Engineer: The target is a bacterial BFN domain-containing protein: MIVKVKGIAYDISGSPIILLTDNTEQKVLPIWVGLLEAHSIAMAMEGEPPPRPMTHDITLTICQTLGAQVTGVEITSVKDNTYFAELYLASGGDNYLIDIRPSDAIALAIRAEIPITISQDMQEQMMEMQEIIDENTQKELEQLSKELLDNYKKSLH

The starting minibinder is: GVIEIIEFLLGGMSPEQRERFERIMKRIEKNLKKIMKRKGKSDEYAEKIAMALARLLLLMFMR

Computed backbone of the complex, before any changes:
Amino acid sequence: MIVKVKGIAYDISGSPIILLTDNTEQKVLPIWVGLLEAHSIAMAMEGEPPPRPMTHDITLTICQTLGAQVTGVEITSVKDNTYFAELYLASGGDNYLIDIRPSDAIALAIRAEIPITISQDMQEQMMEMQEIIDENTQKELEQLSKELLDNYKKSLH
Amino acid sequence: GVIEIIEFLLGGMSPEQRERFERIMKRIEKNLKKIMKRKGKSDEYAEKIAMALARLLLLMFMR
Repeated sequence: MIVKVKGIAYDISGSPIILLTDNTEQKVLPIWVGLLEAHSIAMAMEGEPPPRPMTHDITLTICQTLGAQVTGVEITSVKDNTYFAELYLASGGDNYLIDIRPSDAIALAIRAEIPITISQDMQEQMMEMQEIIDENTQKELEQLSKELLDNYKKSLH
Repeated sequence: GVIEIIEFLLGGMSPEQRERFERIMKRIEKNLKKIMKRKGKSDEYAEKIAMALARLLLLMFMR
């Protein structure tokens, strides 16, 4: 299944969570990542290159310099709240699988403009958005969002 | 950047807006606990992610 990074937020302890969604945004999968990896993902999503290449940029440059192409990433499983992923490389007509953290896989995939996928087992870990929020809760969120956006616009003096 | 703007917006809530957000977060948490129980995960997992999900949903509707 192909997924997209919907956003990054912090839990109550200040730990970063990325939110993955399917193409319809009806299914969601939250994944805890490290602070530095969340920052790297956020930078890639904004599309503005940093002044100096980050580790994830260098990783892709090393692959390209050696004639390898990152062709895909897959989040494969979860065990004891630890998430596992695979990085797919193609070089010289051969294909390679590299064990990788989901956070690094996502950071690389966004930069390389390749799809992020999840395994069948990980699809079973996804939640339905409709079970998380009902229609009334959504309306309250929408109203609160409008109020906060208005506060921000008024503060731009 | 974007993260700094988001923190400013959330930090600018009135007491009434914070109370409304906390009610929404608690409803999300309750629903997450039901989902997590079916998946064999603890209530603590739901408690940890509820705020992050509430914030993400709040920001999704800022349009």

Analyst: All structures and binding effects here are model predictions, so experiments might show something different.

Engineer: The first trial changes the binder by F to D at position 21 and I to V at position 49. F21 touches target L144, and I49 touches target I17, P30 and W32. What happens?

Analyst: The ranking hardly moves, so the starting design remains the template. D21 only grazes L144 and V49 loses I17, though new contacts elsewhere may compensate.

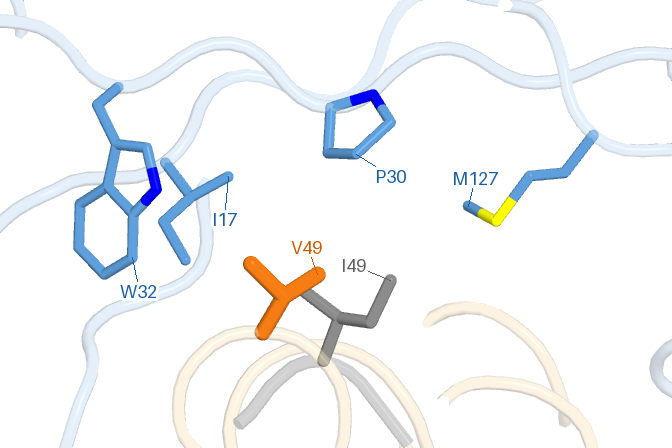
I to V at position 49 (old side chain gray, new orange), with target I17, P30 and W32 in blue. Dashes in these pictures mark polar contacts in a single prediction; the description keeps to bonds found in a majority of the models.

Engineer: What about Y to F at position 45 and F to I at position 61? Y45 meets target W32, while F61 lies against target Q138, L141 and E142.

Analyst: That ranks worse. F45 keeps W32, but I61 loses Q138. The larger ring may cover that target helix better, although the missing tyrosine hydroxyl could also matter.

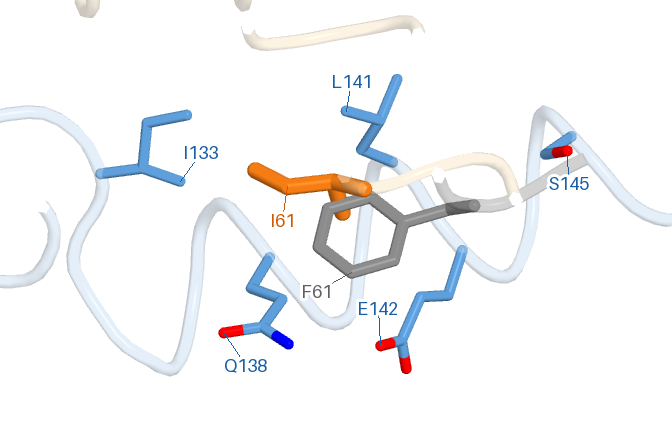
F to I at position 61, with target Q138, L141 and E142.

Engineer: And K to R at position 41 with L to E at position 53? K41 brushes target N81, Y83 and Q125, and L53 touches target L19.

Analyst: The pair ranks far lower. R41 gains hydrogen bonds to N81 and Q125, but E53 puts a carboxylate against nonpolar L19. Taking that charge out of water is the likely cost.

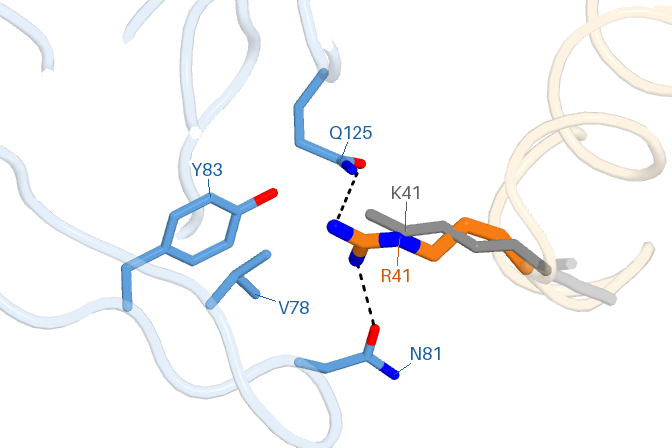
K to R at position 41, with target N81, Y83 and Q125.

Engineer: How about K to M at position 41, near target N81, with I to V at position 49, beside target I17, P30 and W32?

Analyst: It is predicted to be damaging. M41 only skims target N81 and Y83, and V49 again loses I17. Valine is tolerated in the first trial, so suspicion falls on replacing the lysine.

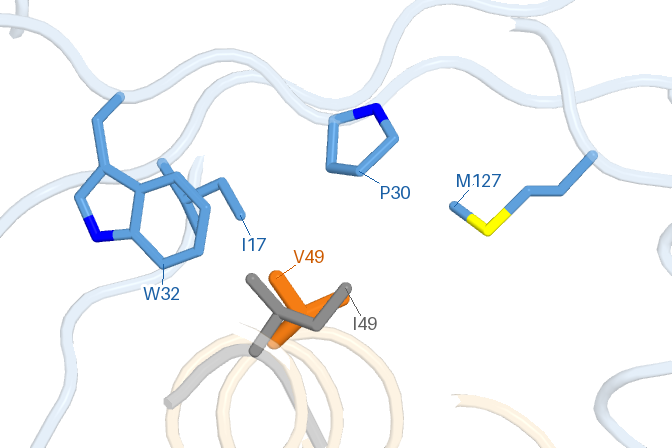
I to V at position 49, with target I17, P30 and W32.

Engineer: Take I to M at position 5 and R to K at position 38. I5 grazes target Y152, and R38 forms a salt bridge with target E131.

Analyst: They are predicted to be tolerated, and the template stays. M5 has no lasting target contact and K38 scarcely reaches E131, so that bridge seems dispensable.

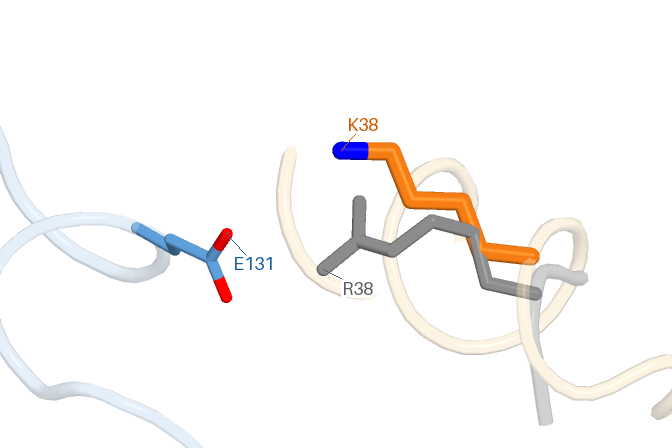
R to K at position 38, with target E131.

Engineer: What of I to E at position 5 and R to N at position 63? I5 only brushes target Y152, and R63 has no steady partner.

Analyst: The design ranks level and is not kept. Neither new residue holds onto the target, which probably leaves room for changes in charge.

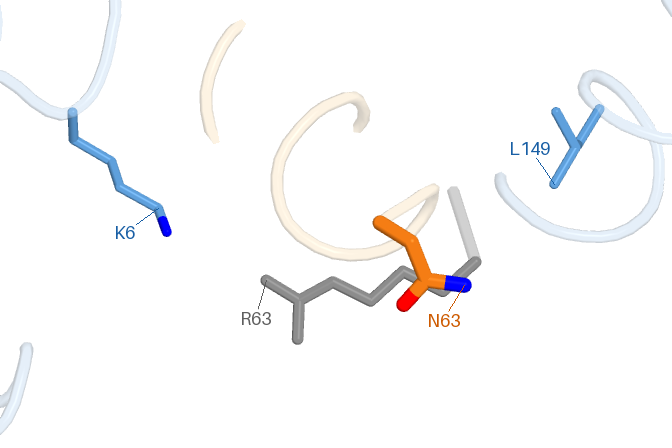
R to N at position 63, with target K6 and L149.

Engineer: Next is I to R at position 35 with R to Y at position 38. I35 rests on target M127 and E131, and R38 pairs with E131.

Analyst: This ranks lower. R35 takes over the salt bridge but leaves M127, while Y38 finds no stable partner. Losing nonpolar cover over the methionine is a plausible cause.

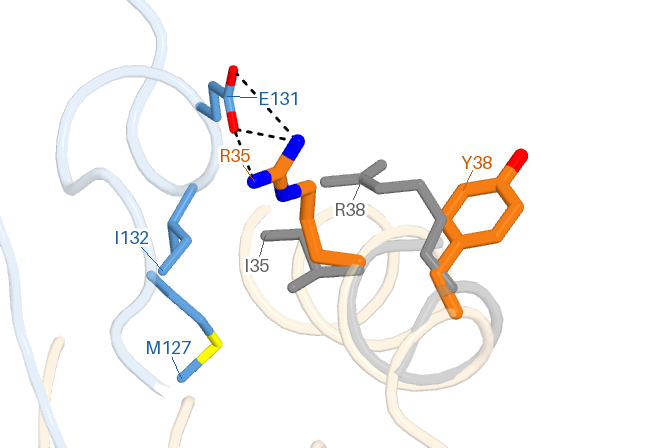
I to R at position 35 and R to Y at position 38, with target M127, E131 and I132.

Engineer: And I to L at position 28 with L to Y at position 56? I28 touches target I132 and I133, and L56 lies over target G7, I8, A9 and L19.

Analyst: The pair ranks better and becomes the template. L28 keeps only I133. Y56 retains the leucine's contacts and reaches target K6, hydrogen bonding to its backbone. A ring tipped with a hydroxyl likely suits this strand, though neither substitution is tested alone.

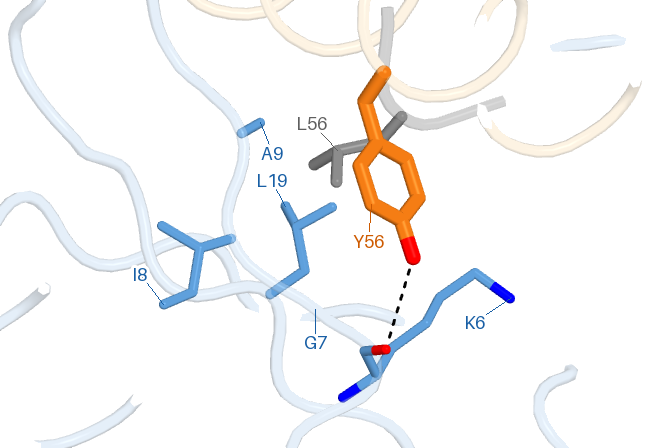
L to Y at position 56, with target K6, G7, I8, A9 and L19.

Engineer: How do I to P at position 3 and L to I at position 32 fare? I3 touches target Y10, and L32 touches target M127 and I132.

Analyst: They are predicted to destabilize the complex. P3 still meets Y10, but I32 loses M127. That loss could be responsible, or proline may disturb the binder's first helix.

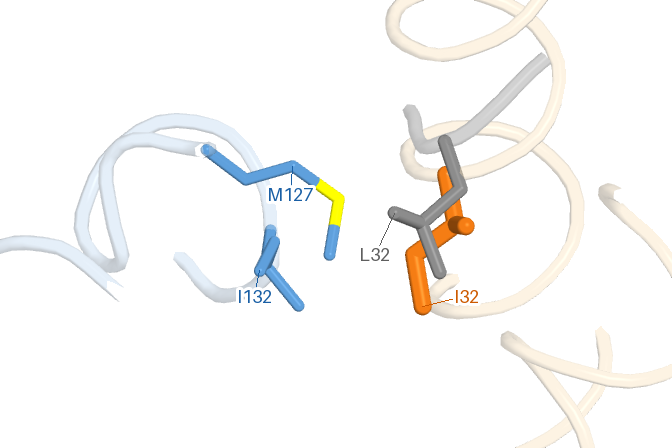
L to I at position 32, with target M127 and I132.

Engineer: Consider Q to N at position 17 and L to I at position 58. Q17 touches target L144 and hydrogen bonds to N151. L58 contacts target L141, L144, S145 and L148.

Analyst: The result ranks worse. N17 loses the hydrogen bond, and I58 loses L144 and L148. Both probably lack the reach this target helix needs.

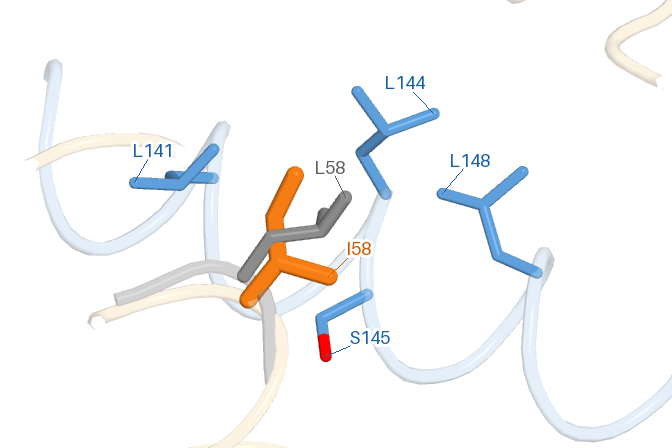
L to I at position 58, with target L141, L144, S145 and L148.

Engineer: What about K to Q at position 39 and M to E at position 60? K39 touches target Q125 and hydrogen bonds to the backbone of E124 and M126. M60 now has no steady target contact.

Analyst: This is predicted to be advantageous, and both enter the template. Q39 bonds to the Q125 backbone instead, E60 stays free, and binder I49 regains target I17. These contacts do not clearly explain the gain.

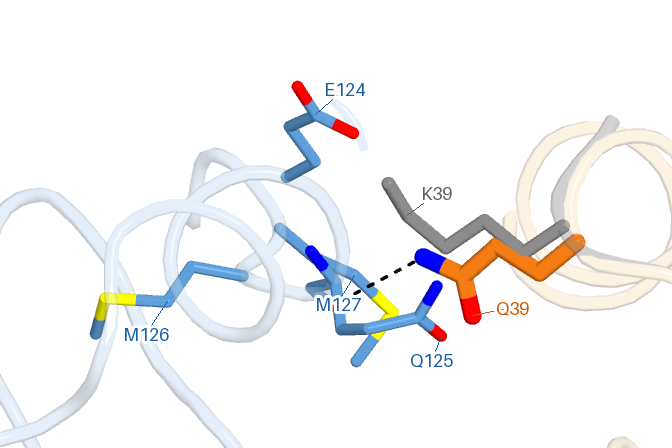
K to Q at position 39, with target E124, Q125 and M126.

Engineer: Then K to I at position 41 with Y to Q at position 56? K41 skims target N81, Y83 and Q125, while Y56 covers target K6 through A9 and L19.

Analyst: It ranks lower. I41 makes only glancing contacts. Q56 keeps K6 and its backbone bond but loses the rest, suggesting that the bond cannot replace the ring's packing.

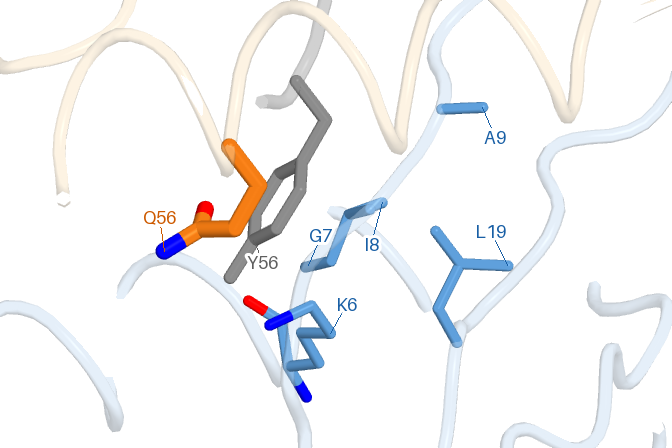
Y to Q at position 56, with target K6, G7, I8, A9 and L19.

Engineer: Suppose K to I at position 41 comes with L to M at position 58. K41 has those same light contacts, and L58 sits against target L141, S145 and L148.

Analyst: That is predicted to be damaging. I41 remains marginal, while M58 loses L148 and a backbone hydrogen bond to S145. Leucine's shape seems to fit better, though replacing K41 may contribute.

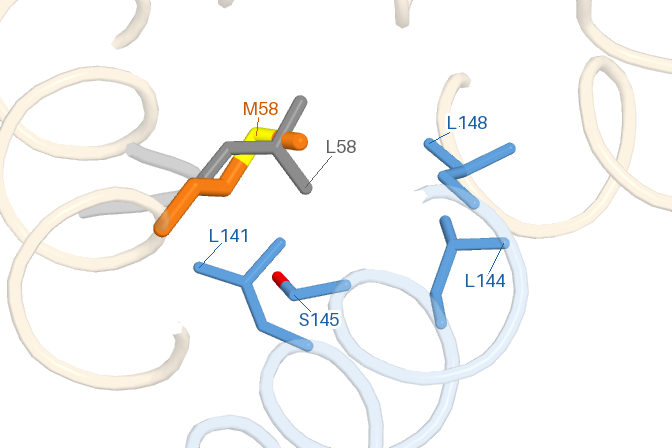
L to M at position 58, with target L141, S145 and L148.

Engineer: And V to Q at position 2 with I to M at position 49? V2 touches target Y10, and I49 touches target I17, P30 and W32.

Analyst: The rank is about the same, so the template stands. Both keep those partners, and Q2 bonds to the backbone of target I8. Methionine appears to be an adequate nonpolar replacement.

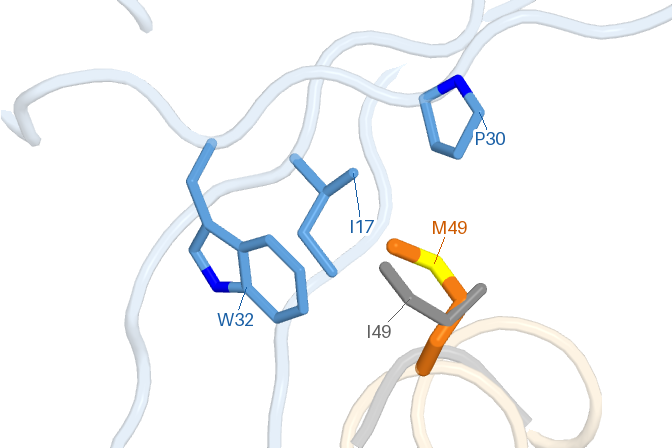
I to M at position 49, with target I17, P30 and W32.

Engineer: What if V to Q at position 2 accompanies K to R at position 48? V2 meets target Y10, and K48 lies along target W32.

Analyst: The pair is predicted to be tolerated, with no change of template. Q2 again bonds to target I8, and R48 adds a salt bridge with target D11. Competition from water may cancel these gains.

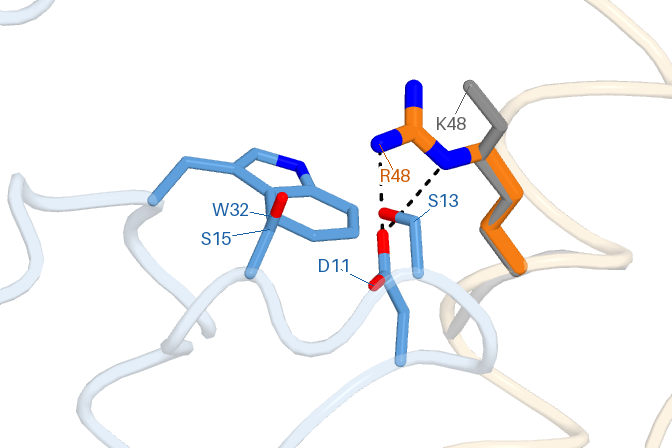
K to R at position 48, with target D11 and W32.

Engineer: How about Q to L at position 17 and N to F at position 31? Q17 touches target L144 and hydrogen bonds to E147 and N151. N31 bonds to the backbone of target E131 and I132.

Analyst: The design ranks worse. L17 lies against L144 and E147, and F31 hardly reaches the target loop. Neither side chain can hydrogen bond, which likely explains the drop.

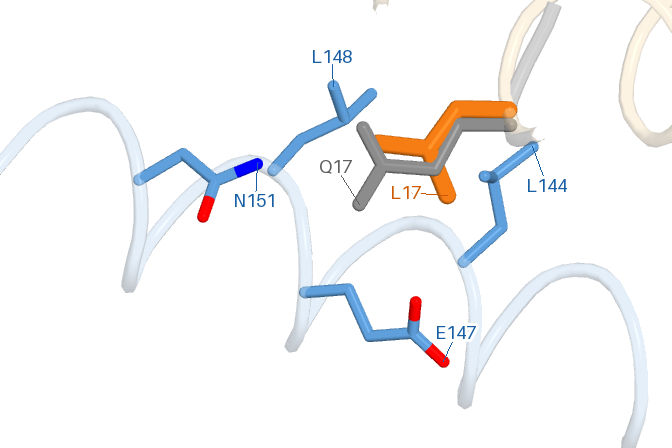
Q to L at position 17, with target L144, E147 and N151.

Engineer: Which design ranks highest overall?

Analyst: The template carrying I to L at position 28, K to Q at position 39, L to Y at position 56 and M to E at position 60. It ranks better than the start, with a confidently predicted interface: GVIEIIEFLLGGMSPEQRERFERIMKRLEKNLKKIMKRQGKSDEYAEKIAMALARYLLLEFMR

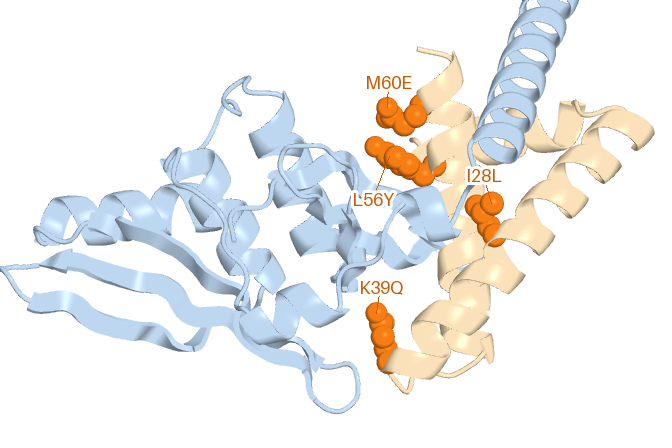
The final complex, with the target pale blue, the binder pale orange and the side chains that differ from the start as orange spheres.

Engineer: What does this target want from a binder?

Analyst: The predictions favor close nonpolar packing with hydrogen bonds alongside, although paired substitutions make each preference an inference. On the binder's third helix, they favor tyrosine at 56 against the target's K6 to A9 strand, leucine at 58 and phenylalanine at 61 against the target helix around L141, and a nonpolar residue at 49 by target W32. On the second helix, they favor leucine at 32 and isoleucine at 35 over target M127, with hydrogen-bonding amides in Q17, N31 and perhaps Q39.

They disfavor a charge at binder position 53, reduced reach at 17, 56, 58 or 61, and possibly proline at 3. Every trial replacing binder K41 ranks lower, despite its light contacts, while extra polar bonds from positions 2 and 48 bring no clear predicted benefit.